# Mutating an antibody Fv against a bacterial DUF503 domain-containing protein

The target is a bacterial DUF503 domain-containing protein, or possibly one domain of it: MFVHSLCLHLHLPSHSLKGKRGIVKSILARARQDFNVSAAEVDLQDVPDEAVLAFATVTGDRSPGRHLLERLEDRIAEERPDVTIVAAEFEER

The starting Fv, with heavy and light chains each numbered sequentially: VH: QVQLLESGGGLVQPGRSLRLSCAASGFTVSNHAMHWVRQPPGKGLEWVSGSSVLSSRIVYADSVKGRFTISRDSAKNSLHLQMNSLRVEDTALYYCAKNPSILNGKTRLGAALAIWGQGTMVTVSS VL: AIRMTQSPSSLSASVGDRVTITCRASQSDSKYVNWYQQKPGKAPNLLIYAISDLQSGVPSRFSGSGSGTDFTLTISSLQPEDFATYYCQQQYKNIATFGGGTKVEIK

The two are predicted to dock like this:
């Protein structure tokens, strides 16, 4: 059993917390739907133009979880050119 | 205790190749973004190449693109730089550098190069 | 790709002086400018990250400021150990762009 996680520090085009929440909710919902991951905002909740998002998956083999999270990161970068991935961290358990 | 140790430098003729290694301890290389940064003698820092945390995004400085290849070795917990078609202007001290963790309450520190090796010297001359 | 233009390229100052070094970014991606100190024969040391945050162990005489495209490193009272070269840097989409450096010489 393997558990994989990806944390992304994002810079967002939003100027208000209301605008930010819409962007973050859209990213999290798309990730859950298309990649079947557990997803949440885990830091910087009160910062209108930044977020830290975390994603997790459970697999029977090592490679599928890593590749899935790689695809997720690429999807965010491709679909949201107005969002910048400032930093990221990966973990395999 | 996080440490980086570069090796593989030396004196080579133009047009030849070298492979640099960066041995990591205290963390897993595959979990973090990693970079090569060089410094010609008496000159400033020049970023050479970066590999994203999942290695899906590998980028190179224009001056080395097509000649240098960054890679990781999970089994050895190391970062590598294959340098082909070396030129005199590639002469520099080559550093390996790491972005720190974003999970320790200092999230914005993760966009900085907080951990560096000592460097390995590459001299390209006739 | 972001360009970082740093000035001056060198300066001389006396112990106790206030020293100011500037850096201009080609893009207004303003939260992630970092500053490094490098002494001869040593690897760079991170001083300041995210424009104004002091790295652990850095003396309070160092400060960073800026917004938009313009950023500043200030040493409020220069000490003999501050003789070094200073670099600004920004990481964007896994590219770590450095400024040209500022050599600070103690008179």
């Amino acid at each position: 059993m393997f558990v994989h996680s990806l944390c992304l520090h994002l810079h967002l085009p939003s100027h208000s917390l209301k605008g930010k929440r819409g962007i973050v909710k859209s990213i999290l919902a798309r990730a859950r739907q298309d990649f079947n991951v557990s997803a949440a905002e885990v830091d910087l909740q009160d910062v209108p133009d930044e977020a830290v998002l975390a994603f997790a998956t459970v697999t029977g083999d090592r490679s599928p979880g890593r590749h899935l999270l790689e695809r997720l990161e690429d999807r965010i970068a491709e679909e949201r050119p107005d969002v910048t991935i400032v930093a990221a961290e990966f973990e395999e358990r | 205790q996080v440490q980086l140790l570069e090796s593989g430098g030396g004196l080579v003729q133009p047009g030849r190749s070298l492979r640099l290694s960066c041995a990591a301890s205290g963390f897993t290389v595959s979990n973090h973004a990693m970079h090569w940064v060089r410094q010609p003698p008496g000159k400033g820092l020049e970023w050479v190449s970066g590999s994203s945390v999942l290695s899906s995004r590998i980028v190179y400085a224009d001056s080395v693109k097509g000649r240098f290849t960054i890679s990781r070795d999970s089994a050895k917990n190391s970062l590598h730089l294959q340098m082909n078609s070396l030129r005199v202007e590639d002469t520099a001290l080559y550093y390996c550098a790491k972005n720190p963790s974003i999970l320790n309450g200092k999230t914005r520190l993760g966009a900085a190069l907080a951990i560096w090796g000592q460097g390995t010297m590459v001299t390209v001359s006739s | 790709a972001i360009r970082m233009t740093q000035s001056p390229s060198s300066l001389s100052a006396s112990v106790g002086d206030r020293v100011t070094i500037t850096c201009r970014a080609s893009q207004s991606d303003s939260k992630y400018v970092n500053w490094y100190q490098q002494k001869p024969g040593k690897a760079p040391n991170l001083l300041i990250y995210a424009i104004s945050d002091l790295q652990s162990g850095v003396p309070s005489r160092f400060s960073g400021s800026g917004s938009g495209t313009d950023f500043t490193l200030t040493i409020s009272s220069l000490q003999p150990e501050d003789f070094a070269t200073y670099y600004c840097q920004q990481q964007y989409k896994n590219i770590a762009t450095f400024g040209g450096g500022t050599k600070v010489e103690i008179k």

Every structure and binding effect here comes from computer prediction, and none is measured.

## Heavy CDR3 and the acidic edge of the target's strands

The first variant has asparagine in place of heavy Arg108, a mutation predicted to compromise affinity. The arginine lies against target Glu50 and forms a salt bridge with it, while the shorter, neutral asparagine only grazes target His9. Losing that charge pair is the likely cost, and the starting design remains the reference.

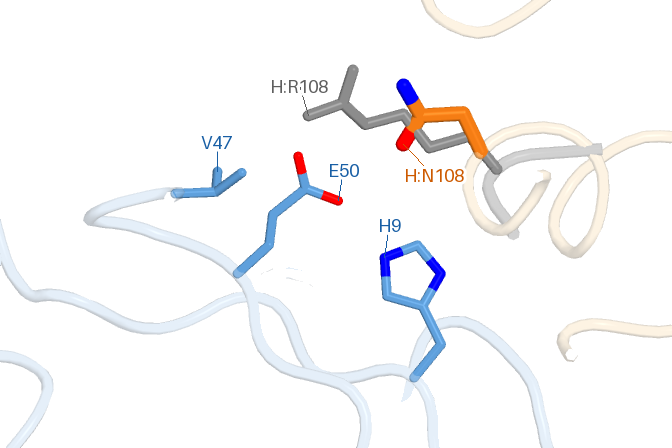
Asparagine in place of heavy Arg108, with the old side chain gray, the new one orange, and target His9, Val47 and Glu50 blue. Throughout, dashed lines are the polar contacts of just the one model drawn; the text counts only contacts that most of the models share.

Aspartate in place of heavy Thr107 seems to diminish predicted affinity. Threonine suits this mixed pocket, fitting against target His9, Leu44 and Val52 while hydrogen bonding to Asp43. Aspartate gives up those interactions and puts its negative charge beside Asp43, where repulsion is likely. Thr107 stays.

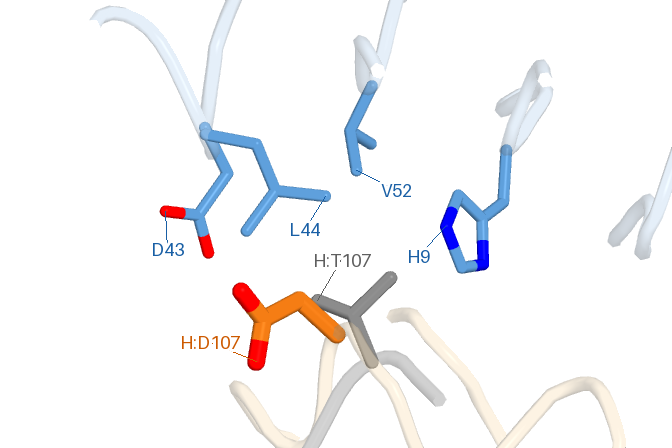
Aspartate in place of heavy Thr107, with target His9, Asp43, Leu44 and Val52.

## Light CDR3

Glycine in place of light Lys93, compared with the reference: stronger predicted binding. The lysine has no consistent contact with the target, and glycine only brushes target Thr84, Ile85 and Val86, so the contacts do not explain the gain. Perhaps the loop settles more easily without a long side chain. This variant becomes the reference.

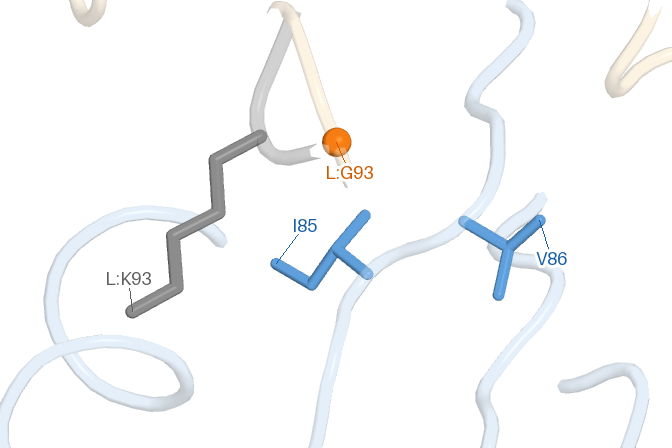
Glycine in place of light Lys93, with target Ile85 and Val86.

## Heavy CDR2 at the target helix, and residues in other loops

With threonine in place of heavy Ser56 and leucine in place of light Lys31, the modelled association seems to deteriorate. Ser56 rests on target Glu70 and hydrogen bonds to Asp74, whereas threonine rests on both and bonds to Glu73. In light CDR1, leucine trades the lysine's salt bridges with target Asp49 and Glu50 for packing against His11 and Val86.

Heavy Arg57 also loses its salt bridge to target Glu73, and heavy Asn31 loses a hydrogen bond to the target Phe90 backbone. The missing charge pairs are plausible culprits, but this variant cannot separate the two mutations. Neither is kept.

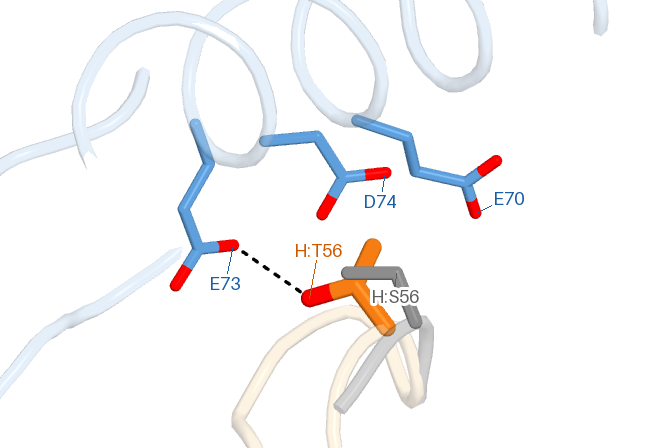
Threonine in place of heavy Ser56, with target Glu70, Glu73 and Asp74.

Asparagine in place of heavy Leu54, together with glycine in place of heavy Ser101, is predicted to boost affinity. Leucine packs among target Leu6, Arg66, Leu69, Glu70 and Phe90. Asparagine keeps only Glu70 of these, but hydrogen bonds to its backbone and to Glu73 and Asp74, a good use of an amide on an acidic helix face.

In heavy CDR3, glycine gives up the serine's hydrogen bond to target Glu89 and hardly meets that residue. Neighboring heavy Ile102 gains contact with target Leu8, while heavy Val53 loses contact with Glu89. Either the new helix bonds or a better-seated CDR3 could account for the gain. Both mutations pass into the new reference.

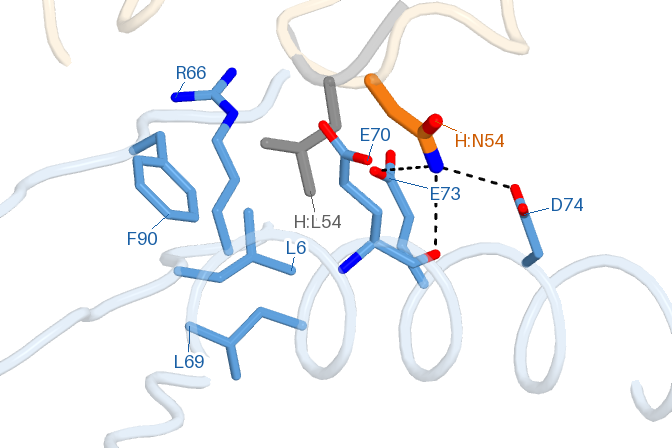
Asparagine in place of heavy Leu54, with target Leu6, Arg66, Leu69, Glu70, Glu73, Asp74 and Phe90.

## Heavy CDR3 and light CDR1 across the strands

Serine in place of heavy Leu103 seems to leave predicted affinity intact. Leucine's packing on target Cys7 gives way to hydrogen bonds with Glu89, through both side chain and backbone. Elsewhere, heavy Asn31 gains a bond to target Arg66 and heavy Thr107 slips off Leu44. The gains and losses apparently balance, and the reference keeps leucine.

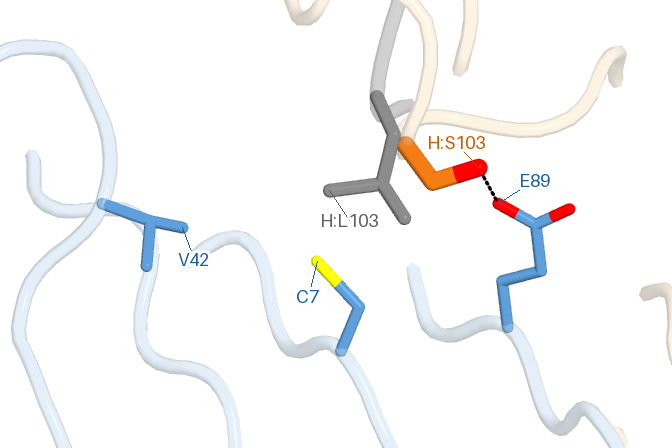
Serine in place of heavy Leu103, with target Cys7, Val42 and Glu89.

Tyrosine in place of heavy Arg108, set against the reference: much weaker predicted binding. The ring packs on target Leu44 and Glu50 but cannot replace the salt bridge, and heavy Asn54 loses its bond to target Glu73. As with asparagine, the position seems to need a charge that can reach Glu50. Arginine stays.

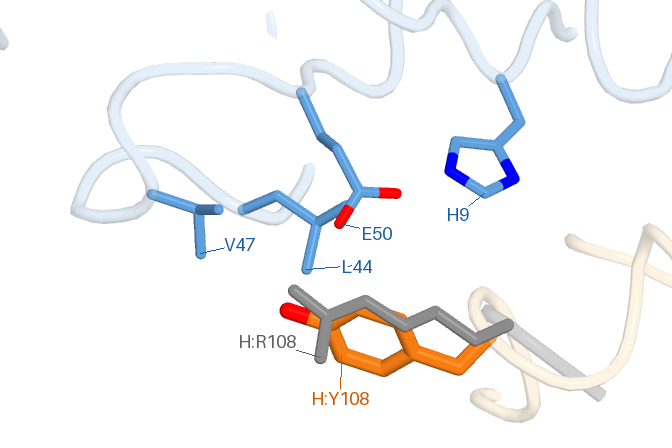
Tyrosine in place of heavy Arg108, with target His9, Leu44, Val47 and Glu50.

With asparagine in place of light Lys31, the predicted association seems to worsen. Lysine lies along target His11 and pairs with both Asp49 and Glu50, while asparagine makes only glancing contact with all three. A new hydrogen bond from light Tyr32 to target His9 does not make up the difference. This single mutation supports the idea that the acidic pair favors a long, positive side chain, and lysine is retained.

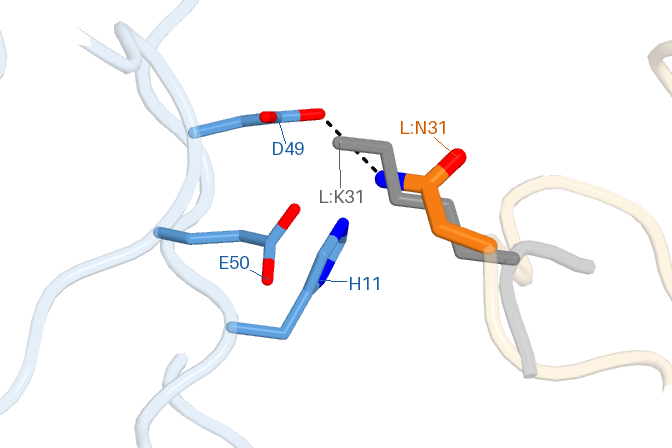
Asparagine in place of light Lys31, with target His11, Asp49 and Glu50.

## Heavy CDR1 at target Arg66 and Phe90

The mutation to lysine in place of heavy Ser30 is predicted to compromise affinity. Both residues hydrogen bond to target Arg66 through their backbone, so the lysine side chain adds no contact. Heavy Asn31 gains a bond to Arg66, and heavy Thr107 loses target Leu44. An unpaired positive charge near an arginine may be unfavorable, though the contacts do not settle this. Serine stays.

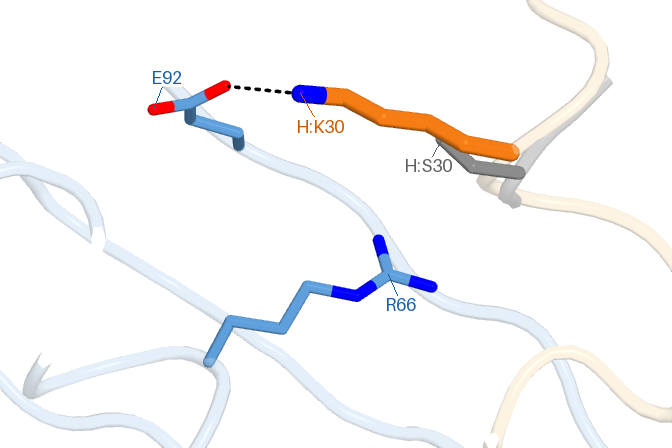
Lysine in place of heavy Ser30, with target Arg66 and Glu92.

Valine in place of heavy Asn31 seems to diminish predicted affinity sharply. It preserves both the packing on target Phe90 and the backbone-to-backbone hydrogen bond with it. What disappears is the bond from the asparagine side chain to the Phe90 backbone. That amide probably helps pin the loop to the target strand, so it is kept.

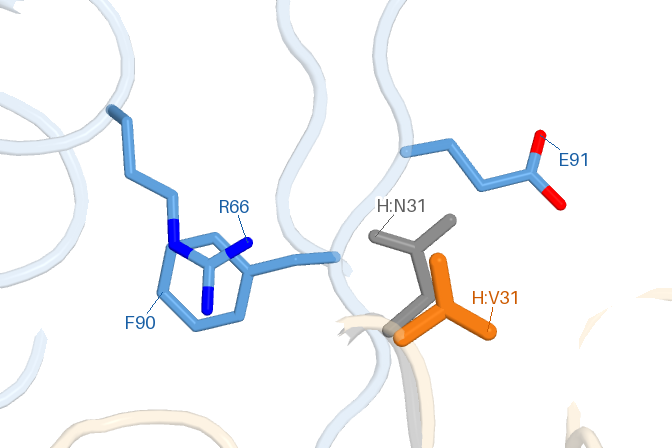
Valine in place of heavy Asn31, with target Arg66, Phe90 and Glu91.

## Heavy CDR3 around target Glu89 and Glu50

Tyrosine in place of heavy Gly101, relative to the reference: far weaker predicted binding. Glycine sits just within reach of target Glu89. The tyrosine variant yields no reliable bound arrangement, so its contacts cannot be interpreted. There may simply be no room for a ring, and the mutation is dropped.

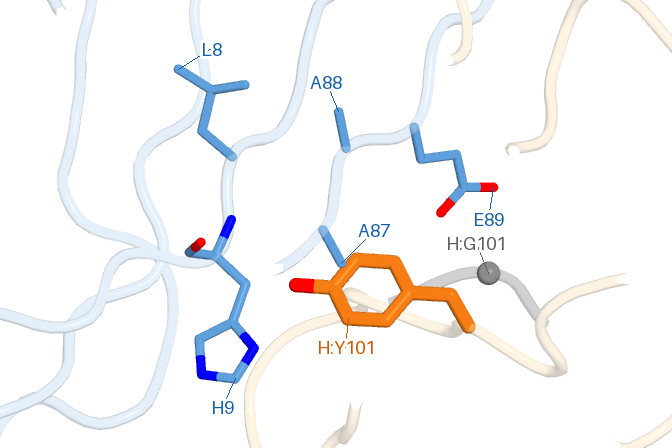
Tyrosine in place of heavy Gly101, laid onto the reference's pose, with target Leu8, His9, Ala87, Ala88 and Glu89.

With glutamate in place of heavy Gly101, the modelled association seems to deteriorate severely. Where glycine is unobtrusive, glutamate brings a negative charge close to target Glu89. Heavy Ile102 also loses target Leu8, and heavy Leu103 loses Cys7. Repulsion and added bulk probably unseat this stretch of the loop. Glycine remains.

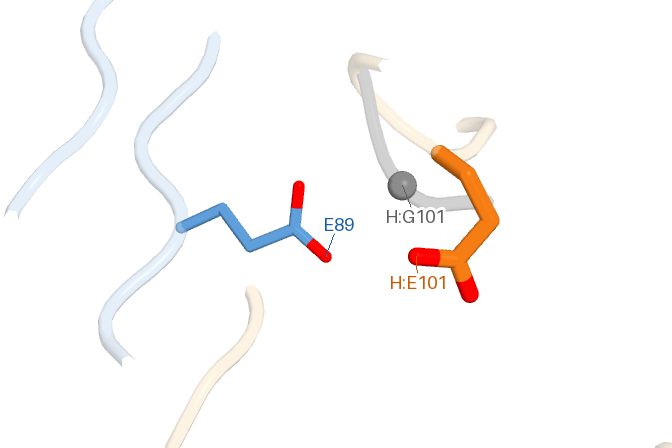
Glutamate in place of heavy Gly101, with target Glu89.

Leucine in place of heavy Ile102 is predicted to compromise affinity. It keeps the isoleucine's packing on target Cys7, Leu8, His9, Ala87 and Ala88 and its backbone hydrogen bond to Glu89, and even adds packing on Glu89. Further along, heavy Arg108 stops packing on target Glu50. The local contacts do not explain the decline, although isoleucine's branching near the backbone may hold the loop in a better shape. Isoleucine is retained.

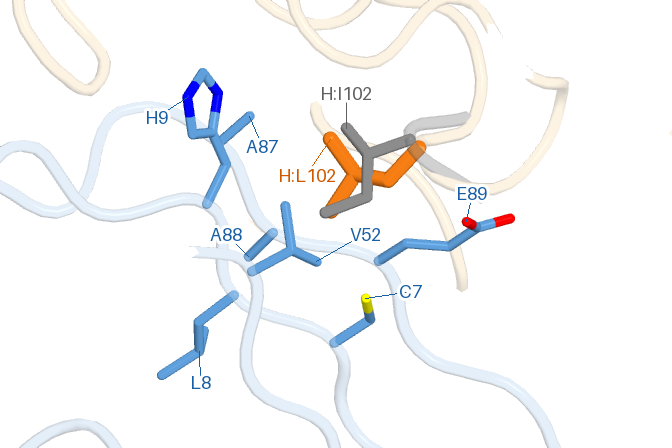
Leucine in place of heavy Ile102, with target Cys7, Leu8, His9, Val52, Ala87, Ala88 and Glu89.

Combining leucine in place of heavy Ile102 with tyrosine in place of heavy Arg108 seems to diminish predicted affinity greatly. Leucine makes the same contacts as it does alone, while tyrosine leaves target Glu50 and rests on His9. Heavy Thr107 also loses target Val52. Each mutation is unfavorable separately, and nothing suggests that one rescues the other. The reference is unchanged.

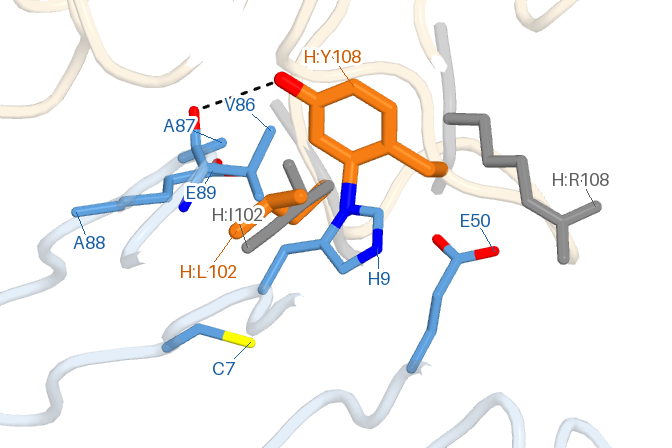
Leucine in place of heavy Ile102 and tyrosine in place of heavy Arg108, with target Cys7, His9, Glu50, Val86, Ala87, Ala88 and Glu89.

Methionine in place of heavy Asn99 plus tyrosine in place of heavy Arg108, versus the reference: weaker predicted binding. Asn99 has no stable target contact, and methionine only skims target Val86 and Ala87. Tyrosine again forfeits the Glu50 salt bridge and scarcely reaches target His9, which heavy Thr107 also stops packing against. The drop is smaller than with tyrosine alone, so methionine may soften it, but its faint contacts do not show how. Neither mutation is kept.

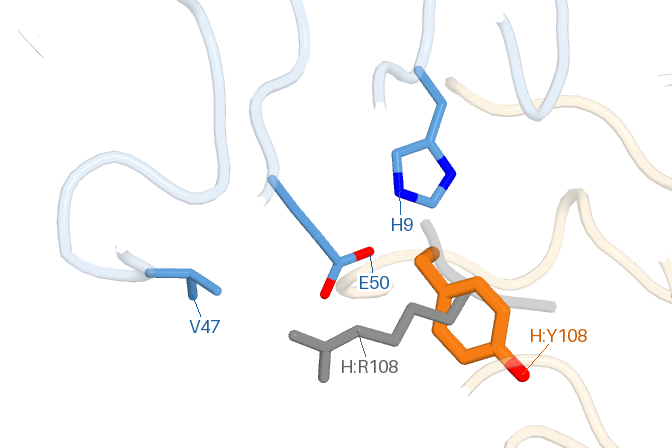
Tyrosine in place of heavy Arg108, with target His9, Val47 and Glu50.

## The whole interface

The best design carries glycine in place of light Lys93, asparagine in place of heavy Leu54 and glycine in place of heavy Ser101. It is predicted to bind far better than the starting Fv, with moderate confidence in the modelled interface.

Its sequence: VH: QVQLLESGGGLVQPGRSLRLSCAASGFTVSNHAMHWVRQPPGKGLEWVSGSSVNSSRIVYADSVKGRFTISRDSAKNSLHLQMNSLRVEDTALYYCAKNPGILNGKTRLGAALAIWGQGTMVTVSS VL: AIRMTQSPSSLSASVGDRVTITCRASQSDSKYVNWYQQKPGKAPNLLIYAISDLQSGVPSRFSGSGSGTDFTLTISSLQPEDFATYYCQQQYGNIATFGGGTKVEIK

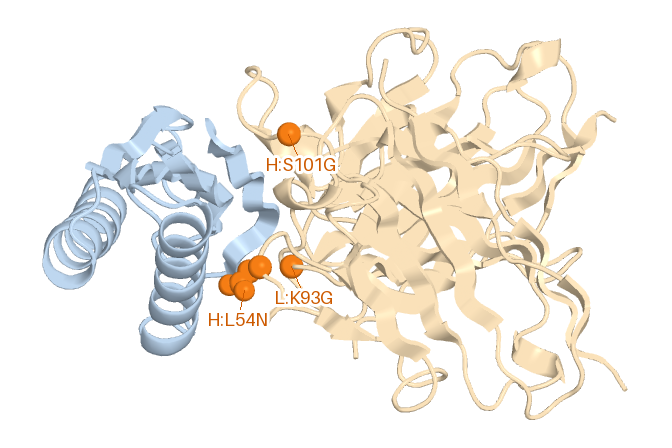
The final complex, with the target pale blue, the binder pale orange and the side chains that differ from the start as orange spheres.

The predictions favor long, positive side chains at heavy 108, facing target Glu50, and at light 31, facing Asp49 and Glu50. Across the strands, they favor isoleucine at heavy 102 and threonine at heavy 107, while heavy 103 accepts either leucine or serine. Heavy 31 does best with an amide that can bond to the target Phe90 backbone.

On the target's acidic helix, the favored design presents polar Asn54, Ser56 and Arg57 from the heavy chain, although the evidence for Asn54 is shared with heavy Gly101. Glycine is also favored at light 93.

The predictions argue against acidic residues beside target Asp43 or Glu89, bulk at heavy 101 and lysine at heavy 30. They also disfavor giving up the salt bridges to target Asp49 and Glu50, even for extra packing.